The target is ADP-ribosylation/crystallin J1 from Deinococcus, possibly a single domain of the protein. Its binding site spans an N-terminal helical stretch, a helix farther along the chain, and neighboring loops and strands. The binder is a 79-residue minibinder with three helices. All structures and binding effects described here are computed, and none has been measured.

Target sequence: MTRDDRWLDTLFPKDTERTAPWPPVGETVTLYRPVGEQELTLIADTDFRAFPPRLPDQPIFYPVLNFPYAEEIARDWNARHNTPPVGYVTAFEVDARVATGYAIQIVGREDRHQELWVPAEELGAFNAAIRGPIRVLAHHVGEQYEGHIDPDTHLPEPLRRTPQ

Starting binder: SREKAQKVIIKFVQEIIKEMEEEGGFTDIELIFALEENFDNLLKSDDTKDFNKKEIEFLKELNTIAIQEAEKRMEPFDQ

Folding the sequences together gives this model.
Amino acid sequence: MTRDDRWLDTLFPKDTERTAPWPPVGETVTLYRPVGEQELTLIADTDFRAFPPRLPDQPIFYPVLNFPYAEEIARDWNARHNTPPVGYVTAFEVDARVATGYAIQIVGREDRHQELWVPAEELGAFNAAIRGPIRVLAHHVGEQYEGHIDPDTHLPEPLRRTPQ
Amino acid sequence: SREKAQKVIIKFVQEIIKEMEEEGGFTDIELIFALEENFDNLLKSDDTKDFNKKEIEFLKELNTIAIQEAEKRMEPFDQ
């Protein structure tokens, strides 16, 4: 039996870029990013200052503009597919001049599913434009998650810090 | 036949996509869930009422392939 994947092209035509204009913004833009526990650990290693470099097969870094969208990914993708099975919603402020240099890409409903496409080679400069710490606003565990996460800080036990 | 099952899967996925687009759009995650959640309804529908066991297995295989294609577009959010 020979598999013919051309029927997939009928269902998933090549992407057409959909964008939206930036609304008026202040000096910073709040962005979100759903991450797994491995990426969160790397973020914590930077004292919550930076996202890690992309893996070799990940040419684009995807911050998102909508908290509910980030939460959908953390809950419905990261918690189902990551190891360990958990998703975290991070939030951070970025210098508006840097953030608005990227088009708002619409990947679902126009006002609900918005993200930026930051090329991996530009992530260093993007990280340098982050103002203040990267925060964790929510977590979602999958069925087989075995760790403990503080319900108030949203940090897993290995990453909880003693106050200084 | 596999071709018969393929025509039915194409119609199934296209109708879901059309409905979701009429509601304002959808994400790959929403498509994945819709394909998973509505497959039992497809098996109970008039479109598949005359399908034999082999054709039902083709439908399952083809729906899995469609789901996997949508899942590939979510891989950039993996570690």
């Amino acid at each position: 039996m020979t598999r013919d994947d051309r029927w997939l092209d009928t269902l998933f035509p090549k992407d057409t870029e959909r964008t939206a204009p930036w609304p008026p913004v202040g000096e910073t833009v709040t962005l979100y990013r759903p991450v797994g526990e491995q990426e969160l650990t790397l973020i914590a290693d930077t004292d919550f200052r930076a996202f890690p470099p992309r893996l070799p097969d990940q040419p684009i870094f995807y911050p998102v503009l909508n908290f509910p969208y980030a939460e959908e990914i953390a809950r419905d993708w990261n918690a189902r597919h990551n190891t360990p099975p958990v998703g975290y919603v991070t939030a951070f402020e970025v210098d508006a001049r840097v953030a608005t240099g990227y088009a708002i890409q619409i990947v679902g409903r126009e006002d609900r599913h918005q993200e930026l496409w930051v090329p991996a080679e530009e992530l260093g400069a993007f990280n340098a434009a982050i103002r203040g710490p990267i925060r964790v606003l929510a977590h979602h565990v999958g069925e087989q998650y075995e760790g403990h996460i503080d319900p108030d800080t949203h940090l897993p036990e290995p990453l909880r810090r003693t106050p200084q | 036949s596999r071709e018969k099952a393929q025509k039915v899967i194409i119609k199934f996925v296209q109708e879901i996509i059309k409905e979701m687009e009429e509601e304002g759009g959808f994400t790959d995650i929403e498509l994945i869930f819709a394909l998973e959640e509505n497959f039992d309804n497809l098996l109970k529908s008039d479109d598949t009422k005359d399908f034999n066991k082999k054709e039902i297995e083709f439908l399952k295989e083809l729906n899995t392939i469609a789901i996997q294609e949508a899942e590939k577009r979510m891989e950039p959010f993996d570690q």

Each step makes substitutions in the baseline, the best binder so far, and is compared with it. In any contact described, the binder residue comes first and its target partner second.

Step 1. What does G25L + E71D do to the starting binder?

Prediction: Binding is expected to weaken greatly, so the baseline stays. Loop residue G25 only grazes target G108 and R109, while E71 in helix 3 rests on target W77. The variant has no reliable modelled placement, so its contacts are unknown. Leucine may restrict a loop that needs glycine's flexibility, though the shorter aspartate could also contribute.

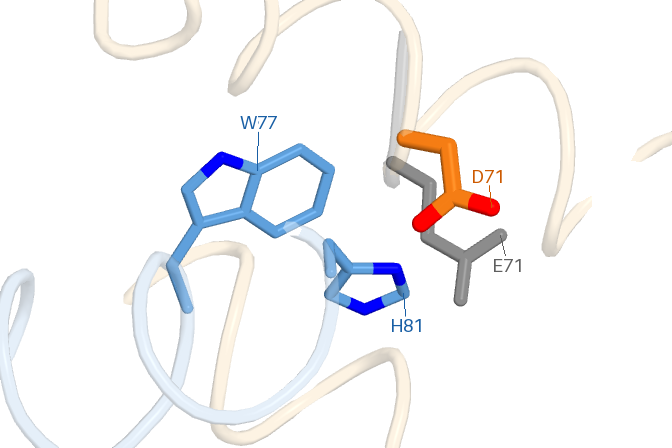
E71D near target W77 and H81, with the old side chain gray, the new one orange and target residues blue. Each close-up shows one of several predicted models, with close polar atoms joined by dashes; the text counts only contacts that most of the models share.

Step 2. How does I17L + G25L + Q79I fare?

Prediction: It too is predicted to weaken binding greatly, and is dropped. In the baseline, I17 in helix 1 brushes target L11, and the terminal Q79 lies against target E39. Again the complex cannot be modelled with confidence. Sharing G25L with step 1 makes that substitution a suspect, although neither step isolates it.

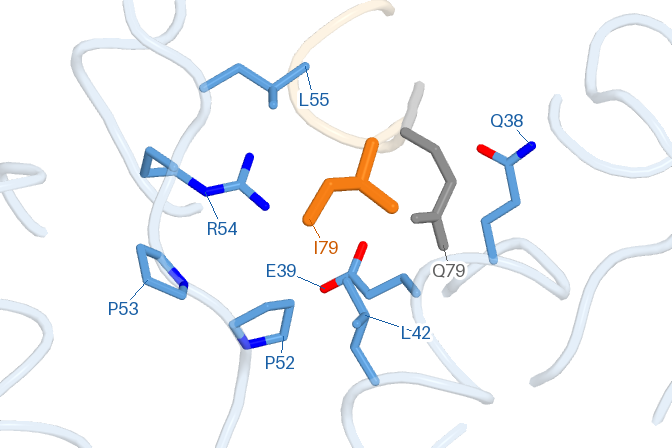
Q79I with target E39, L42, P52 and R54.

Step 3. What follows from F33D + R73P + D78Q?

Prediction: The set is predicted to weaken binding and is not kept. In helix 2, F33 packs against target D76 and R80, whereas D33 forms a salt bridge to R80. P73 leaves target F12, and proline may disturb helix 3. In the tail, D78 hydrogen-bonds to target Q58, W77 and N82, while Q78 only skims Q38 and L55. The new charge pair apparently cannot offset the other changes.

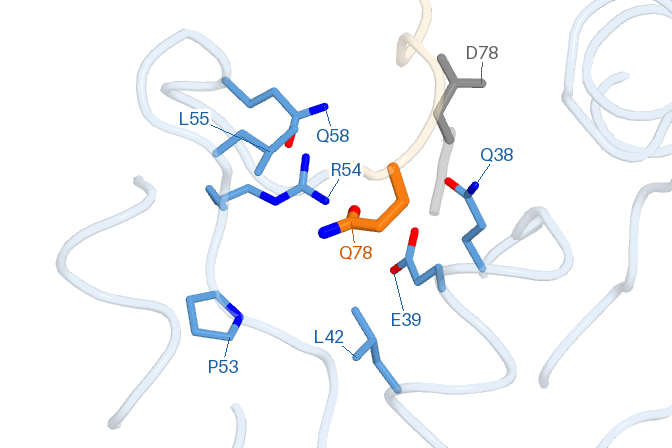
D78Q near target Q38, L55 and Q58, with the old binder laid onto the new pose.

Step 4. What is the effect of E71K + R73S?

Prediction: Computed binding stays about the same, as does the baseline. K71 lies on target W77 just as E71 does, suggesting that the contact uses the side chain's carbon stem more than its charge. S73 gives up the contact with target F12, and D78 loses its backbone hydrogen bond to target Q58. Neither seems essential.

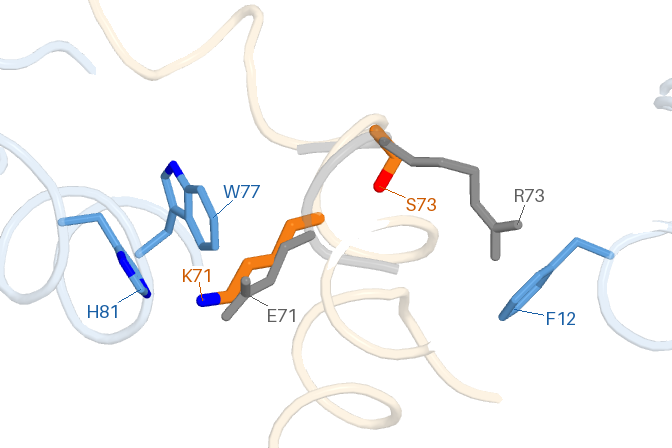
E71K and R73S with target F12, W77 and H81.

Step 5. How does the binder respond to Q14N + I65P?

Prediction: A large weakening of binding is predicted, and the pair is discarded. Q14 in helix 1 sits against target L11, and I65 in helix 3 against target R3, W7 and L8. No dependable complex emerges for the variant. Proline lacks the backbone NH that a helix needs, making it the likelier cause, but asparagine also favors helices less than glutamine does.

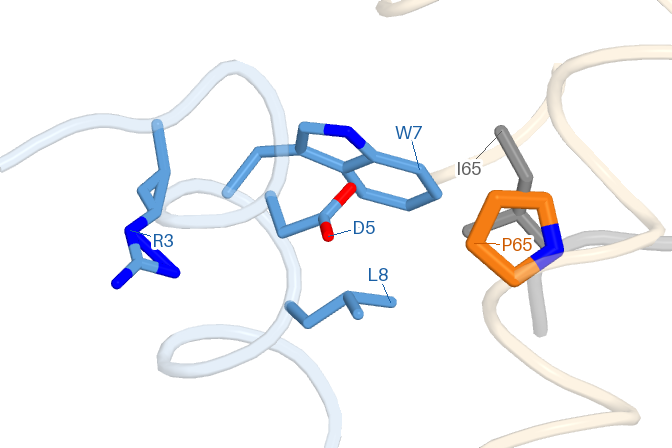
I65P beside target R3, D5, W7 and L8.

Step 6. What happens with I65E + E71Y?

Prediction: This pair is predicted to weaken binding, leaving the baseline in place. E65 replaces isoleucine's nonpolar packing with a hydrogen bond to target W7. Y71 keeps target W77, reaches H81 and hydrogen-bonds to R80. Farther along, however, binder M74 and F77 lose their backbone hydrogen bonds to target W77 and N78, and F77 leaves P34. Either a charge beside the nonpolar patch or a shift of helix 3 could outweigh the tyrosine's gains.

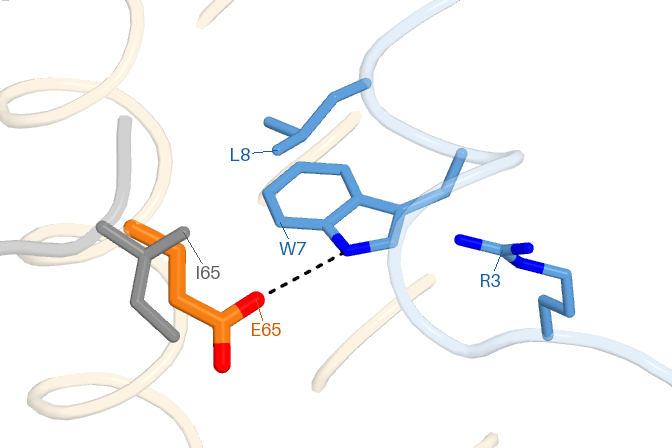
I65E with target R3, W7 and L8.

Step 7. Where does T27M + I65V lead?

Prediction: Binding is expected to weaken, so neither is kept. Loop residue T27 touches target H113, and the longer M27 also reaches Y69 and I73. Nearby, binder I29 shifts from target I73 to W77, perhaps displaced by the methionine. V65 contacts target D5 in place of R3, W7 and L8. Extra packing at one position can come with losses at others.

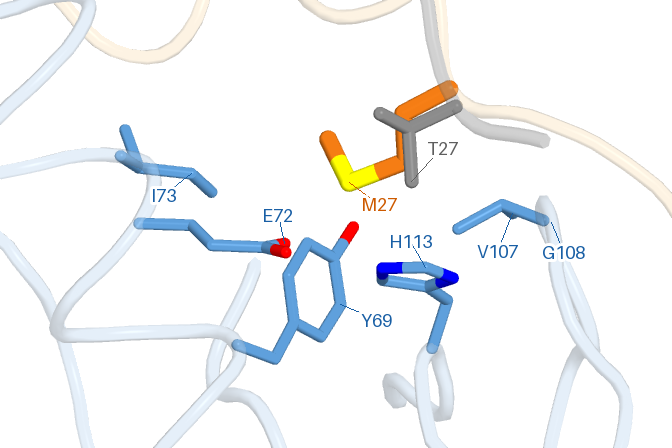
T27M among target Y69, E72, I73 and H113.

Step 8. What comes of E69Q + E71R + R73E?

Prediction: Together they are predicted to weaken binding sharply, and are rejected. All sit in helix 3, where E69 packs on target L8 and F12, E71 on W77 and R73 on F12. The variant's position on the target is too uncertain for contacts to explain the result. Step 4 tolerates a positive charge at 71, so suspicion leans toward E69Q, R73E or the combined rearrangement of charge.

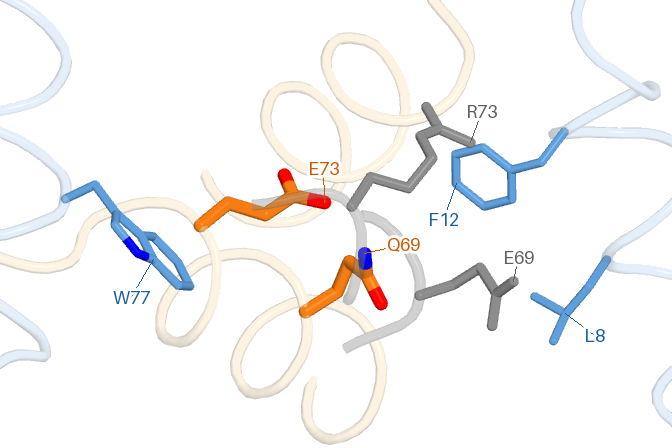
E69Q and R73E near target L8, F12 and W77, with the variant laid onto the earlier design's pose.

Step 9. What does A34E + I65L + D78Q do?

Prediction: Little change in binding is predicted, and the baseline stands. Position 34 in helix 2 has no lasting target contact either way. L65 preserves nonpolar packing on target W7 and L8. Q78 trades the aspartate's contacts for hydrogen bonds to target H81 and N82. Since D78Q is tolerated here, the loss in step 3 more likely involves F33D or R73P.

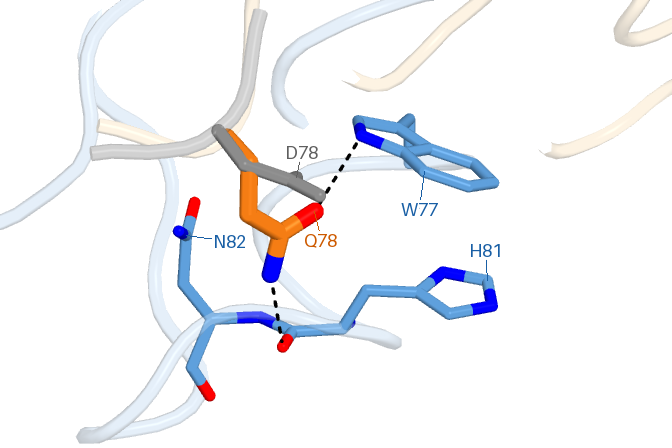
D78Q with target W77, H81 and N82.

Step 10. How does R2E + I10Y + E36Q compare?

Prediction: Modelled binding is essentially unchanged, and the set is not adopted. Position 2 makes no steady contact before or after. In helix 1, I10 packs on target W7 and L11, while Y10 rests on T10 instead. Q36 in helix 2 loses the glutamate's salt bridge to target R80, suggesting that this charge pair is dispensable.

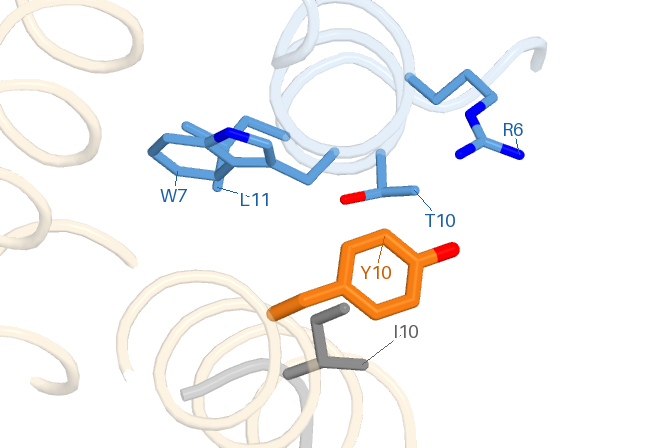
I10Y near target W7, T10 and L11.

Step 11. What is the result of T27S + Q79F?

Prediction: The pair is predicted to strengthen binding and becomes the baseline. S27 stays against target H113 and adds a hydrogen bond to E72, which binder I29 now also touches. Where Q79 meets only target E39, F79 extends to L42, P52 and R54. An aromatic ring suits this mix of leucine, proline and the carbon stems of charged residues. Both substitutions add contacts, so the credit cannot be divided.

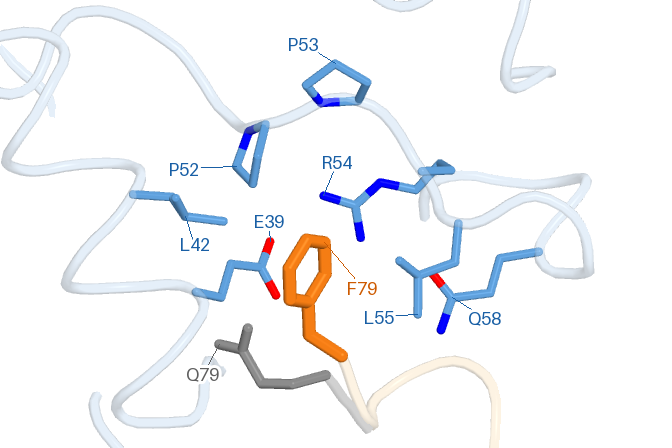
Q79F among target E39, L42, P52 and R54.

Step 12. What happens on making E30D + F79P?

Prediction: Weaker binding is predicted, and the baseline holds. E30 in helix 2 forms a salt bridge to target R109 despite lying near the like-charged E72. The shorter D30 loses the bridge but keeps the unfavorable neighbor. P79 touches target E39 and L55, giving up L42, P52 and R54, and binder F77 again loses target P34 and N78. Either substitution could account for the decline.

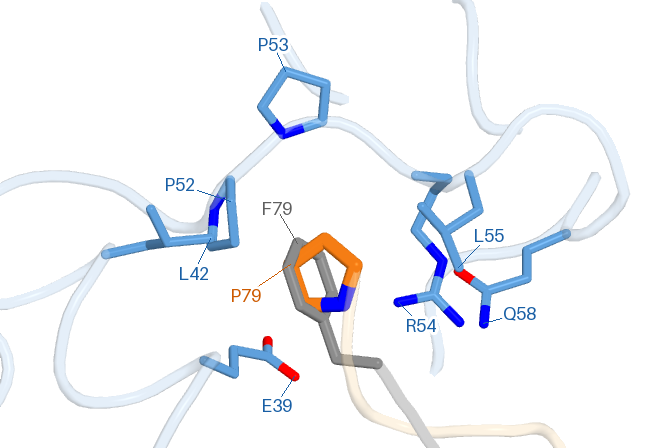
F79P with target E39, L42, P52, R54 and L55.

Step 13. What effect does I65A + E75K have?

Prediction: It is predicted to strengthen binding, and both substitutions carry forward. A65 keeps target L8 but lets go of W7, while binder V13 and L35 gain contact with target F12. Near the end of helix 3, E75 hardly meets the target, whereas K75 packs on Y62 and forms a salt bridge to E115. A positive charge plausibly suits that acidic neighbor, and alanine favors a helix. Bulk at 65 does not appear necessary.

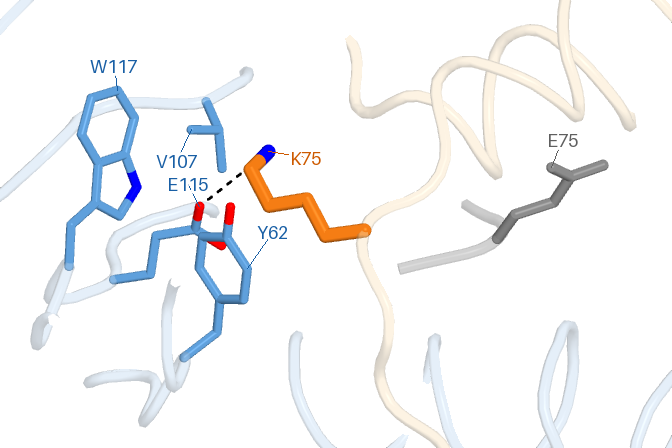
E75K near target Y62 and E115, with the old binder laid onto the new pose.

Step 14. How does E21Q + F26Y + P76A fare?

Prediction: Binding is expected to strengthen, making this the new baseline. Q21 in helix 1 just reaches target P13, and loop residue Y26 grazes the same residues as F26. A76 keeps proline's packing on target Y62, gives up Q58 and adds a backbone hydrogen bond to R33. Binder R73 moves from target F12 to Y62 and hydrogen-bonds to Y69. Removing proline may let the end of helix 3 settle, though P76A is not tested alone.

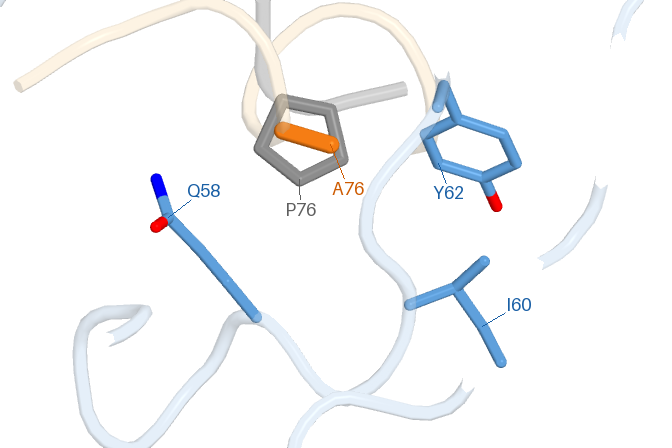
P76A beside target Q58, I60 and Y62.

Step 15. What follows from V13W + I29Y?

Prediction: These are predicted to weaken binding severely and are dropped. V13 in helix 1 packs on target L11 and F12. W13 swaps F12 for W7, while binder Q6 and I9 lose W7 and I10 loses L11. In helix 2, Y29 keeps target E72 and I73 but exchanges D76 for Y69. The large rings may crowd places that already fit smaller side chains.

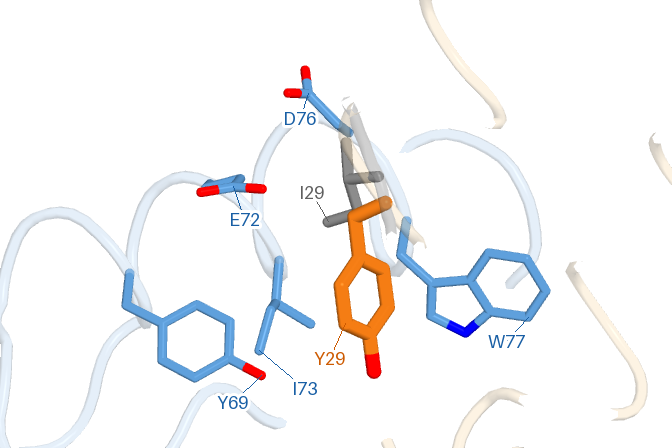
I29Y with target Y69, E72, I73 and D76.

Step 16. What does I17K + Y26F + D78S do?

Prediction: No clear change in binding is computed, so the baseline remains. K17 replaces packing on target F12 and P13 with a hydrogen bond to the backbone of L11. F26 still makes only glancing contact, hinting that the tyrosine hydroxyl contributes little to step 14. S78 retains the hydrogen bonds to target Q58, W77 and N82, so polarity may matter more here than charge.

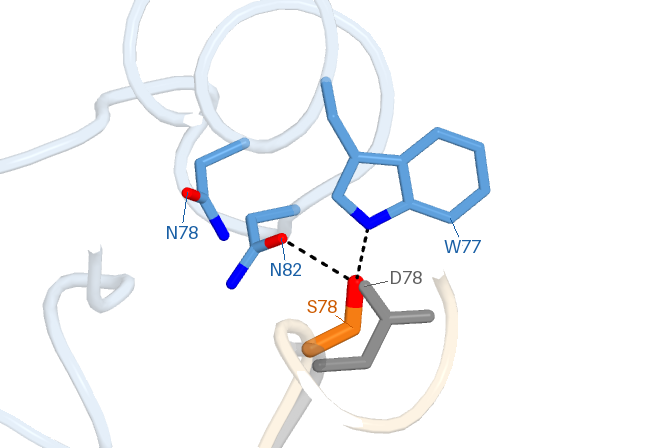
D78S near target W77, N78 and N82.

Step 17. How does the binder respond to L62K + K75R?

Prediction: Binding is predicted to hold about level, and the pair is not kept. In helix 3, K62 exchanges leucine's packing on target W7 for a salt bridge to D5. By now K75 contacts the target through a backbone hydrogen bond to Q58, which R75 preserves while also touching W77. Binder V13 gains target W7, but Q6, I9 and I10 lose the same contacts as in step 15, so those losses alone probably do not explain that result.

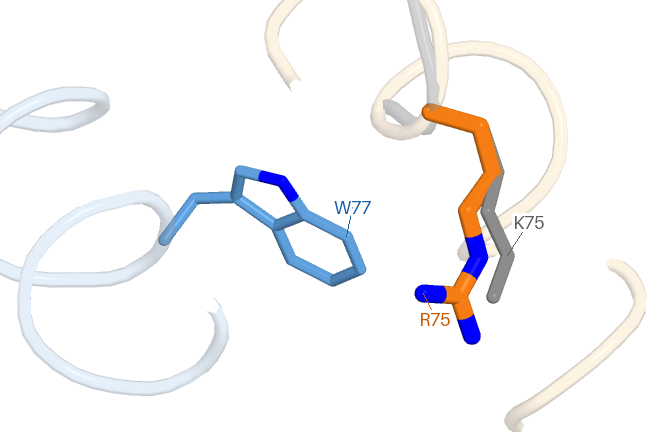
K75R beside target W77.

The best design is the one from step 14, carrying E21Q + F26Y + T27S + I65A + E75K + P76A + Q79F. It is predicted to bind much more strongly than the starting binder, with a confidently modelled interface.

Final binder: SREKAQKVIIKFVQEIIKEMQEEGGYSDIELIFALEENFDNLLKSDDTKDFNKKEIEFLKELNTAAIQEAEKRMKAFDF

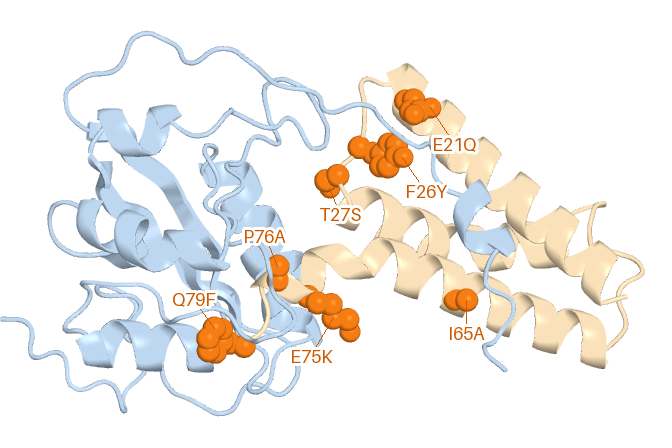
The whole final complex, with the target pale blue, the binder pale orange and side chains that differ from the start as orange spheres.

The predictions favor a binder that covers the target's W7, L8, L11 and F12 patch with mostly nonpolar side chains, here I9, I10, V13, I17, L31 and L62, joined by E69. In the middle of the site, they favor a small hydroxyl at binder 27 for target E72, isoleucine at 29 against target I73, phenylalanine at 33 by target R80, and a glutamate at 30 long enough to reach target R109.

At the binder's C-terminal end, the favored arrangement has M74 on target I73 and W77, alanine at 76, and F77 against target P34, Y62 and I73. A polar residue at 78 supplies hydrogen bonds, and an aromatic ring at 79 lies against target L42, P52 and R54. A positive charge near target E115 also appears useful, supplied by K75 in step 13 and by R73 in the final model.

Because the substitutions come in groups, the cautions are inferences too. The predictions disfavor leucine in place of binder G25, proline within helix 3 or at 79, glutamate or valine at 65, and large aromatic rings placed at 13 and 29 together.